Reading the interface between a nanobody and a Turicibacter cupin

The target, a cupin from Turicibacter: MSEQNQFYKLKSLNEAQRVIASNSKFRTVYFKFDVGRGLPKHSHNGYATIYVIKGEIGMSFSDGQSYELLTGDFLSFDARVEHDVLATLESEILVTISESLD

The starting binder, a 120-residue nanobody: QVQLQESGGGSVQAGGSLRLSCVASGSGFRFYVMDWYRQAPGKQRELVAGIFGDGRAYYGDFVKGRFTISRDNAKNTVYLQMDSLKPEDTAVYYCAAHHILTLSRDGAYWGHGTQVTVSS

Here is the predicted structure of the unmutated complex.
């Protein structure tokens, strides 16, 4: 079984959620959130990145760290630390997660 | 905290059809990838089909177009339409849910399973 390369113009998406890539090594998901919406508290046994295509989000981690990310900002983080994402403006984000650690 | 309840299993003659349903409790259903797995006696559990919150589906190789997965996010329900059933499809079918931002089953929730029996 082989996967075709997949091309996306992210700025053309008009969906609340879209799986951009998914395989045994990583997954990338696009999300669009209205103000006050986001990703409820969760964790993943691996590493992740978040990129803000447009808007403004806040991230809170259970170890007390927090970040404000604006359009164009990128954060690489340890997803094992429980965290949430909250859109403070209408926002579009791209989240990539790694495969689980052993 | 997702609880899953399967239904729709039963006995059918080869060539027949069955439709399985799985209802999820809890909030945030759209953030869960929903899967169907099956396990026949003496065999390892194998992926039948899965579906992302956006409706994109994927299938195990053995399905060969005979099964269709779908979901209704308003009803917190995932379905498996099984057509052209064969005796080798006899198994317990399990519904599973894992958060879209995970890649392993370590954090997955599982239903109790529903028996599908296909007689020749």
């Amino acid at each position: 079984m082989s996967e075709q390369n997949q091309f996306y113009k992210l700025k053309s998406l008009n969906e609340a959620q879209r799986v951009i890539a998914s395989n045994s090594k990583f997954r990338t998901v696009y999300f669009k959130f209205d103000v006050g919406r986001g990703l409820p508290k969760h964790s993943h046994n691996g590493y992740a990145t978040i990129y803000v295509i447009k808007g403004e989000i806040g991230m809170s981690f259970s170890d007390g760290q927090s970040y404000e990310l604006l359009t164009g900002d990128f954060l690489s983080f340890d997803a094992r630390v429980e965290h949430d994402v909250l859109a403070t403006l209408e926002s579009e984000i791209l989240v990539t997660i790694s495969e689980s650690l052993d | 905290q997702v609880q899953l309840q399967e239904s729709g299993g039963g006995s059918v003659q080869a060539g027949g059809s069955l439709r399985l349903s799985c209802v999820a409790s809890g909030s945030g259903f759209r953030f869960y990838v929903m899967d169907w797995y099956r396990q026949a006696p003496g065999k390892q559990r194998e992926l039948v089909a899965g579906i992302f919150g956006d409706g994109r589906a994927y299938y195990g190789d053995f399905v060969k177009g005979r099964f269709t997965i779908s979901r209704d996010n308003a009803k917190n329900t995932v379905y498996l339409q099984m057509d052209s059933l064969k005796p080798e499809d006899t198994a317990v079918y399990y519904c599973a849910a894992h958060h879209i931002l995970t890649l392993s089953r370590d954090g997955a929730y599982w239903g109790h399973g529903t028996q599908v029996t296909v007689s020749s």

The site lies mostly on the target's strands, including Q17 to V19, F26, R27, V29, F31, F33, L39, V95 and I97, with loop residues such as P40, H42 and H44 alongside. All three binder loops, CDR1 to CDR3, reach it. Numbering runs sequentially along each chain, without an antibody scheme. Every structure and binding effect here is computed, not measured. Each design modifies the running best, initially the starting nanobody.

The F52→I variant, in CDR2, looks like a far worse predicted binder than the running best. The original ring rests against target V19, while the variant has no reliable modelled pose. Isoleucine is also hydrophobic, so shape or reach may matter here.

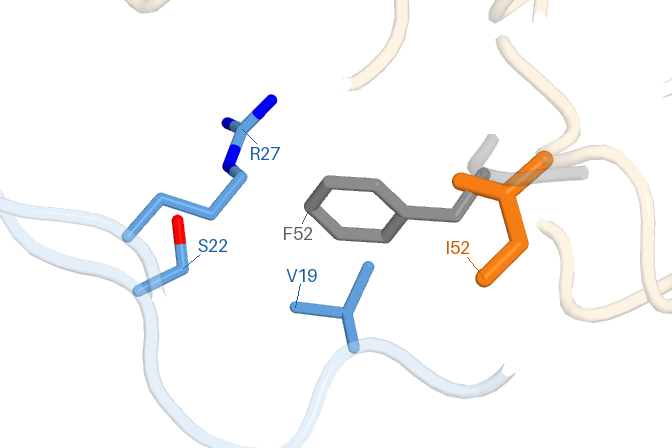
F52→I near target V19, S22 and R27, with the old side chain gray, the new one orange and target residues blue. Throughout, dashed lines are the polar contacts of just the one model drawn; only those that persist from model to model count as bonds in the text.

Computationally, the binder carrying L101→R and L103→M in CDR3 compares very unfavorably with the running best. L101 sits among target V29, F31, L39, H42, V95 and I97, and L103 lies against F26, R27, I97 and E99. The variant cannot be placed with confidence. Burying a charge in the largely nonpolar pocket around L101 is a plausible cause, though the replacements are not separated.

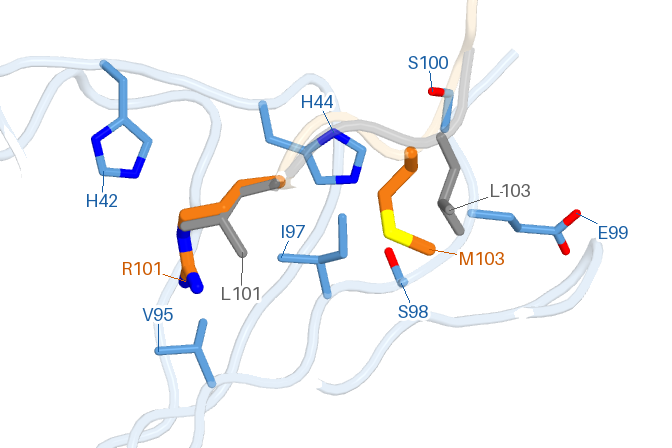
L101→R and L103→M, laid onto the earlier pose, near target H42, H44, V95 and I97.

Checked in silico, F52→L looks like a downgrade. Leucine loses the ring's hold on target V19 and finds no stable substitute. Binder H99 also leaves target H42, and binder L103 leaves target I97, suggesting that the ring helps seat the whole interface.

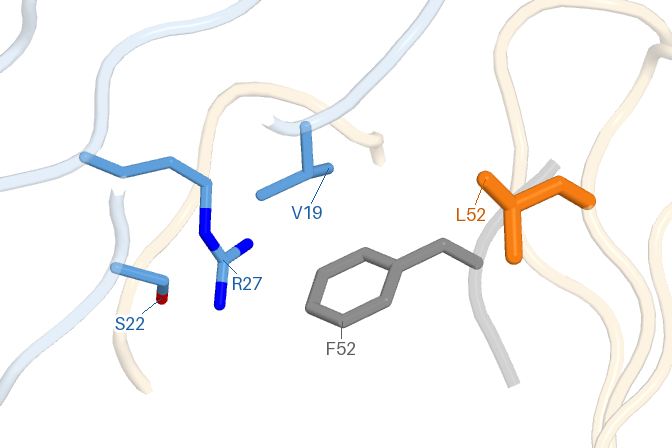
F52→L near target V19, S22 and R27.

With R56→Q in CDR2, the binder is expected to bind more tightly. Arginine hydrogen-bonds to the backbone of target V19 but puts its positive charge near target R18. Neutral glutamine keeps the bond and probably relieves the repulsion. Although binder L101 loses contact with target V29, this becomes the running best.

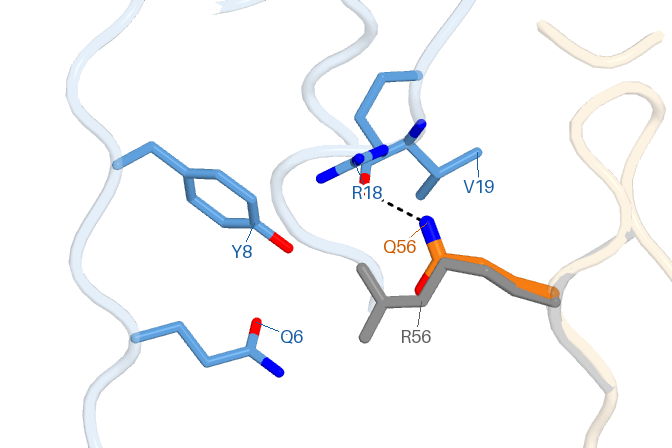
R56→Q near target R18 and V19.

For R30→S in CDR1 with G53→A in CDR2, the computed verdict is beneficial. Serine preserves the backbone hydrogen bond to target Q17 and removes a positive charge that lay near target R37. Alanine, like glycine, only grazes Q17. Reduced repulsion is a reasonable explanation, but neither replacement is tested alone. Both carry forward.

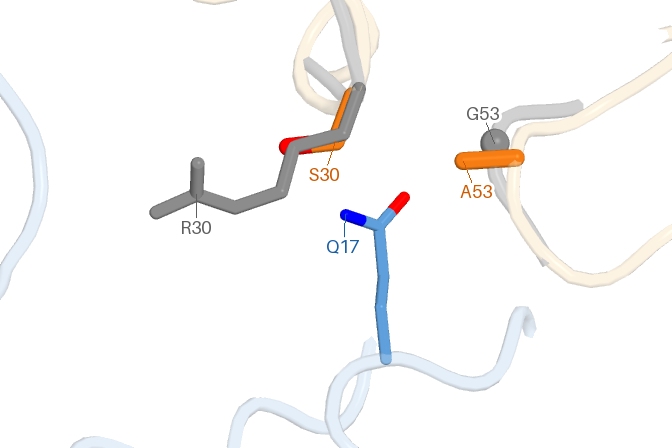
R30→S and G53→A near target Q17.

The L101→F variant looks like neither a better nor a worse predicted binder than the running best. The ring retains leucine's contacts with target F31, L39, V95 and I97. It packs against H42 and H44, but the backbone hydrogen bond to H42 disappears. The pocket seems to accept a larger hydrophobe without rewarding it, and leucine stays.

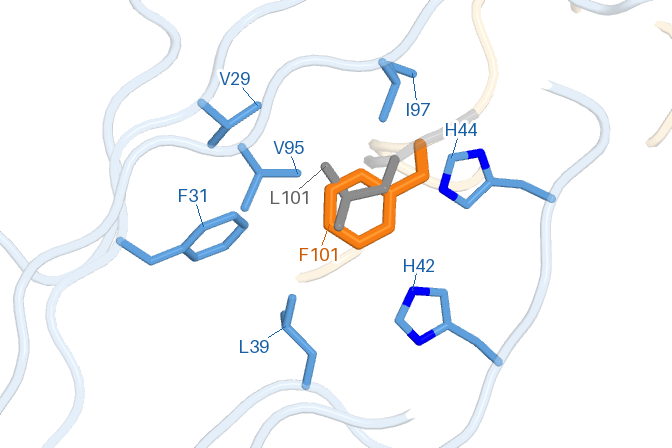
L101→F among target V29, F31, L39, H42, H44, V95 and I97.

Computationally, combining F52→I with H98→Y in CDR3 is highly unfavorable. In the running best, F52 meets both V19 and R27 of the target, whereas isoleucine just brushes V19. Binder I100 gains contact with V19, but binder Q56 loses its hydrogen bond there. Position 98 hardly reaches target R27 with either side chain. Given its earlier result alone, F52→I is the likelier cause.

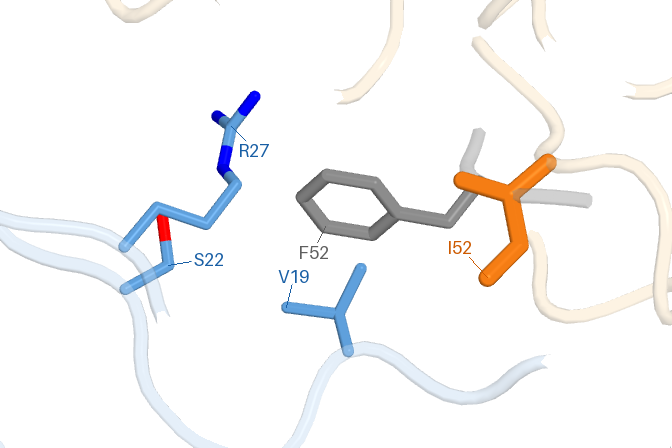
F52→I beside target V19, S22 and R27.

Checked in silico, T102→Q in CDR3 looks like a wash. Threonine's backbone hydrogen bond to target R27 gives way to a bond from glutamine to the backbone of target S43. One polar contact apparently offsets the other, and threonine stays.

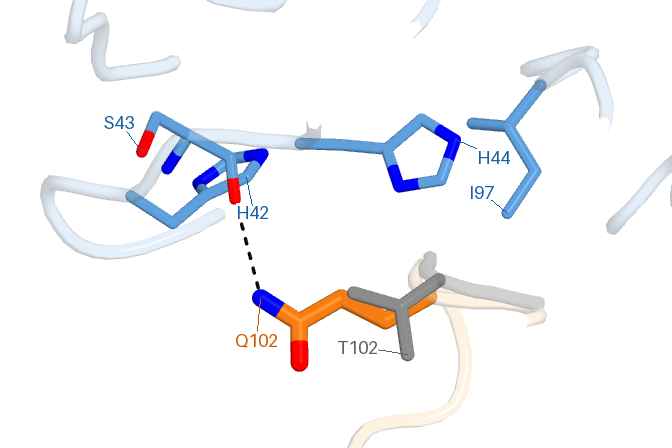
T102→Q near target H42, S43 and H44.

With L103→T, the binder is expected to bind less tightly. Leucine spans target F26, R27, I97 and E99, while threonine reaches only I97 and S98. The shorter, more polar side chain probably covers too little of this surface.

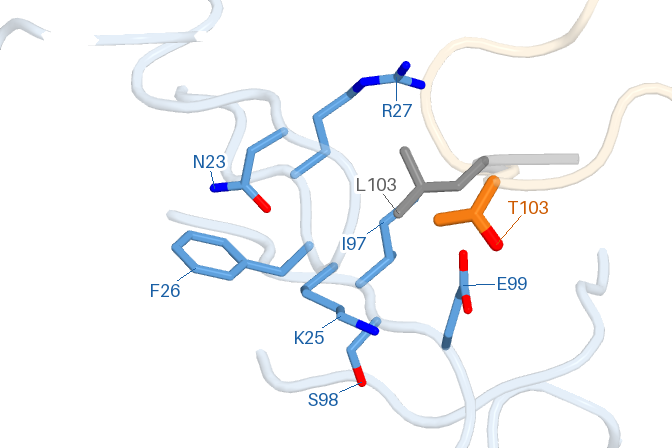
L103→T near target F26, R27, I97, S98 and E99.

For H99→F with I100→V, both in CDR3, the predicted verdict is beneficial. Phenylalanine keeps histidine's contact with target H42 and adds P40, whose ring suits an aromatic partner. Valine preserves the backbone hydrogen bond to target R27, but its packing shifts from R27 and V29 to target F31. Better nonpolar fit may explain the gain, which belongs to the pair. This is the new running best.

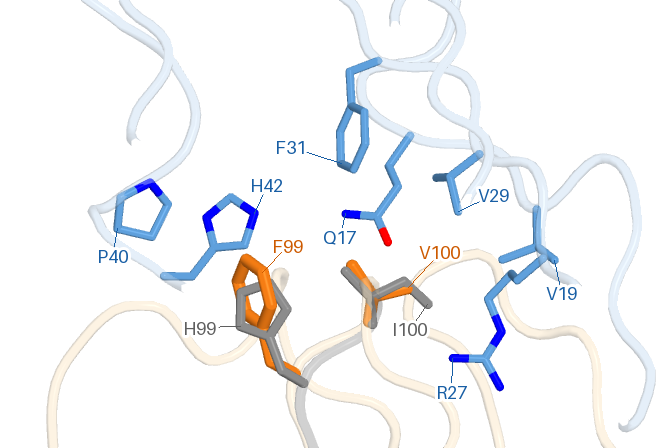
H99→F and I100→V near target R27, V29, F31, P40 and H42.

The variant with L101→K and T102→D looks like a much worse predicted binder than the running best. Beforehand, L101 fills the hydrophobic pocket and T102 bonds through its backbone to target R27. Afterwards, no dependable pose emerges. Lysine, like arginine earlier, would have to shed water to enter that pocket, though the aspartate could also contribute.

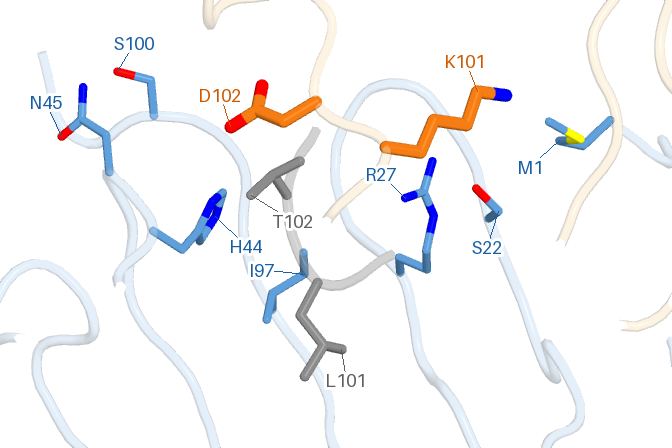
L101→K and T102→D, laid onto the earlier pose, near target R27, H44 and I97.

Computationally, the binder carrying F31→S in CDR1 compares unfavorably with the running best. The binder's ring nestles against the target's own F31, along with F33, L39 and P40. Serine gives up all of these and only skims target Q17. A small polar group seems unable to cover this hydrophobic patch.

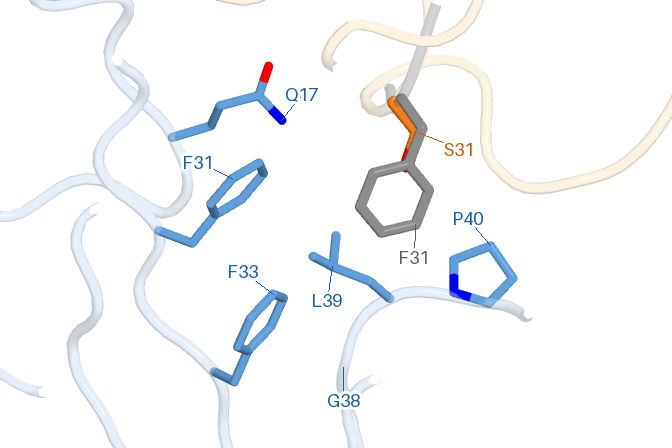
Binder F31→S near target Q17, F31, F33, L39 and P40.

Checked in silico, T102→D alone comes out about even. The backbone bond to target R27 is lost, aspartate lies against target H44, and binder F99 loses target P40. Threonine stays. This tolerance points to lysine as the main problem in the earlier L101→K and T102→D pair.

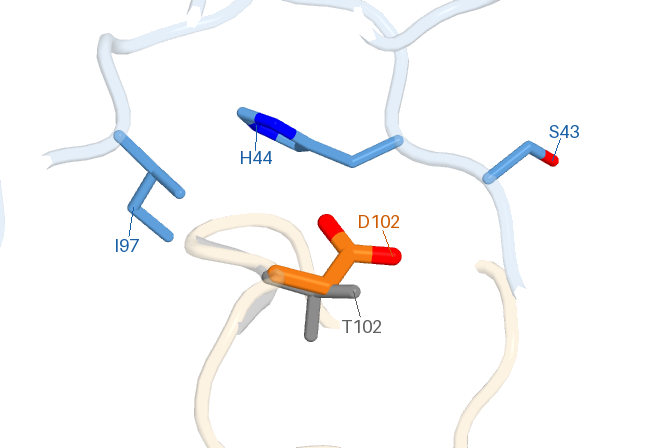
T102→D near target S43, H44 and I97.

With F52→L and Y58→A in CDR2, the binder is expected to bind much less tightly. Leucine keeps target V19 but loses R27, whose flat charged group can pair well with an aromatic ring. Position 58 has no lasting target contact before or after. The contacts do not explain why the drop exceeds that of F52→L alone, which was tested on an earlier background.

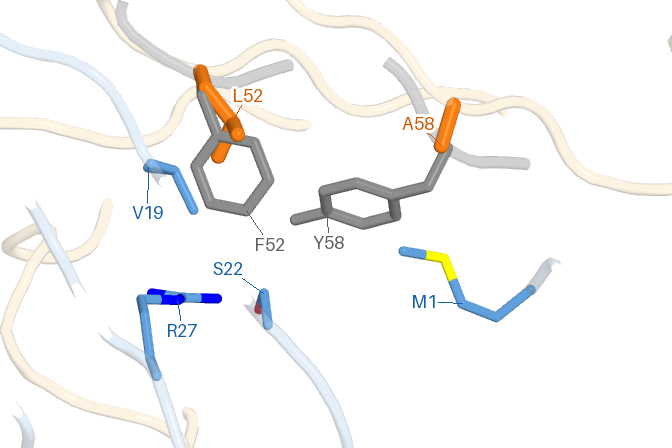
F52→L and Y58→A with target M1, V19, S22 and R27.

For H98→E, the computed verdict is inconsequential. Histidine is only marginally in touch with target R27, and glutamate forms no persistent contact despite its complementary charge. Binder L103 also loses target E99. An opposite charge nearby does not guarantee a salt bridge, and histidine stays.

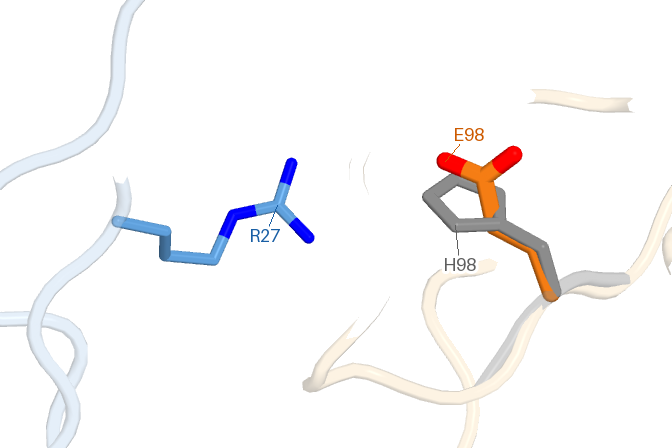
H98→E near target R27.

The variant with F31→S and F52→L looks like a far worse predicted binder than the running best. It removes both the ring on the target's F31, F33, L39 and P40 patch and the ring on target V19 and R27, leaving no trustworthy pose. Each replacement is unfavorable alone, so the losses plausibly compound.

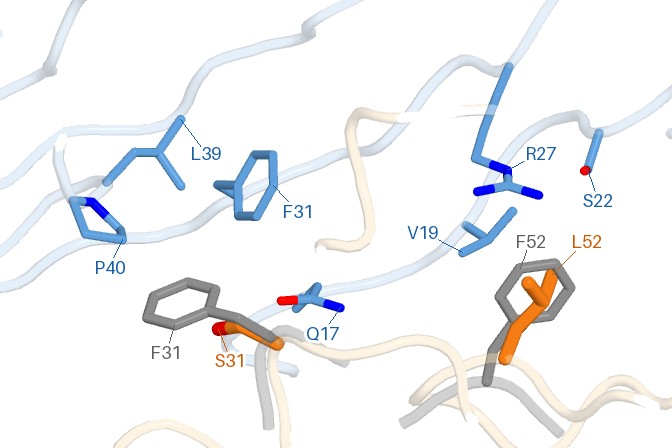
Binder F31→S and F52→L near target V19, R27, F31, L39 and P40.

The best design overall carries R30→S, G53→A, R56→Q, H99→F and I100→V. It is predicted to bind far better than the start, with a confidently modelled interface.

Its sequence: QVQLQESGGGSVQAGGSLRLSCVASGSGFSFYVMDWYRQAPGKQRELVAGIFADGQAYYGDFVKGRFTISRDNAKNTVYLQMDSLKPEDTAVYYCAAHFVLTLSRDGAYWGHGTQVTVSS

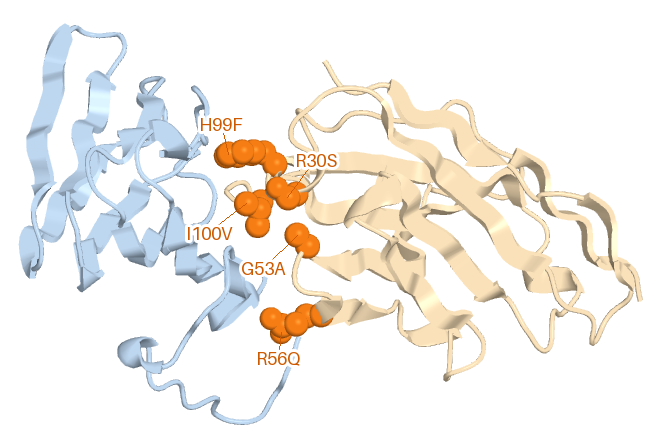
The final complex, with the target pale blue, the binder pale orange and side chains that differ from the start as orange spheres.

The predictions favor an interface carried by hydrophobic side chains. Binder position 31 wants a ring against target F31, F33, L39 and P40, and position 52 wants phenylalanine against target V19 and R27. Position 101 takes leucine or phenylalanine in the pocket around target L39, V95 and I97, while position 103 prefers leucine's reach to threonine's. Phenylalanine at 99 and valine at 100 are favored together.

Around this core, the favored design keeps hydrogen bonds to target Q17, V19 and R27, with neutral residues at binder positions 56 and, less certainly, 30. Positions 98 and 102 tolerate the single replacements tried. The predictions argue against positive charge beside the target's arginines or in the pocket at binder position 101, against small polar residues at 31 or 103, and against trading the ring at 52 for an aliphatic side chain.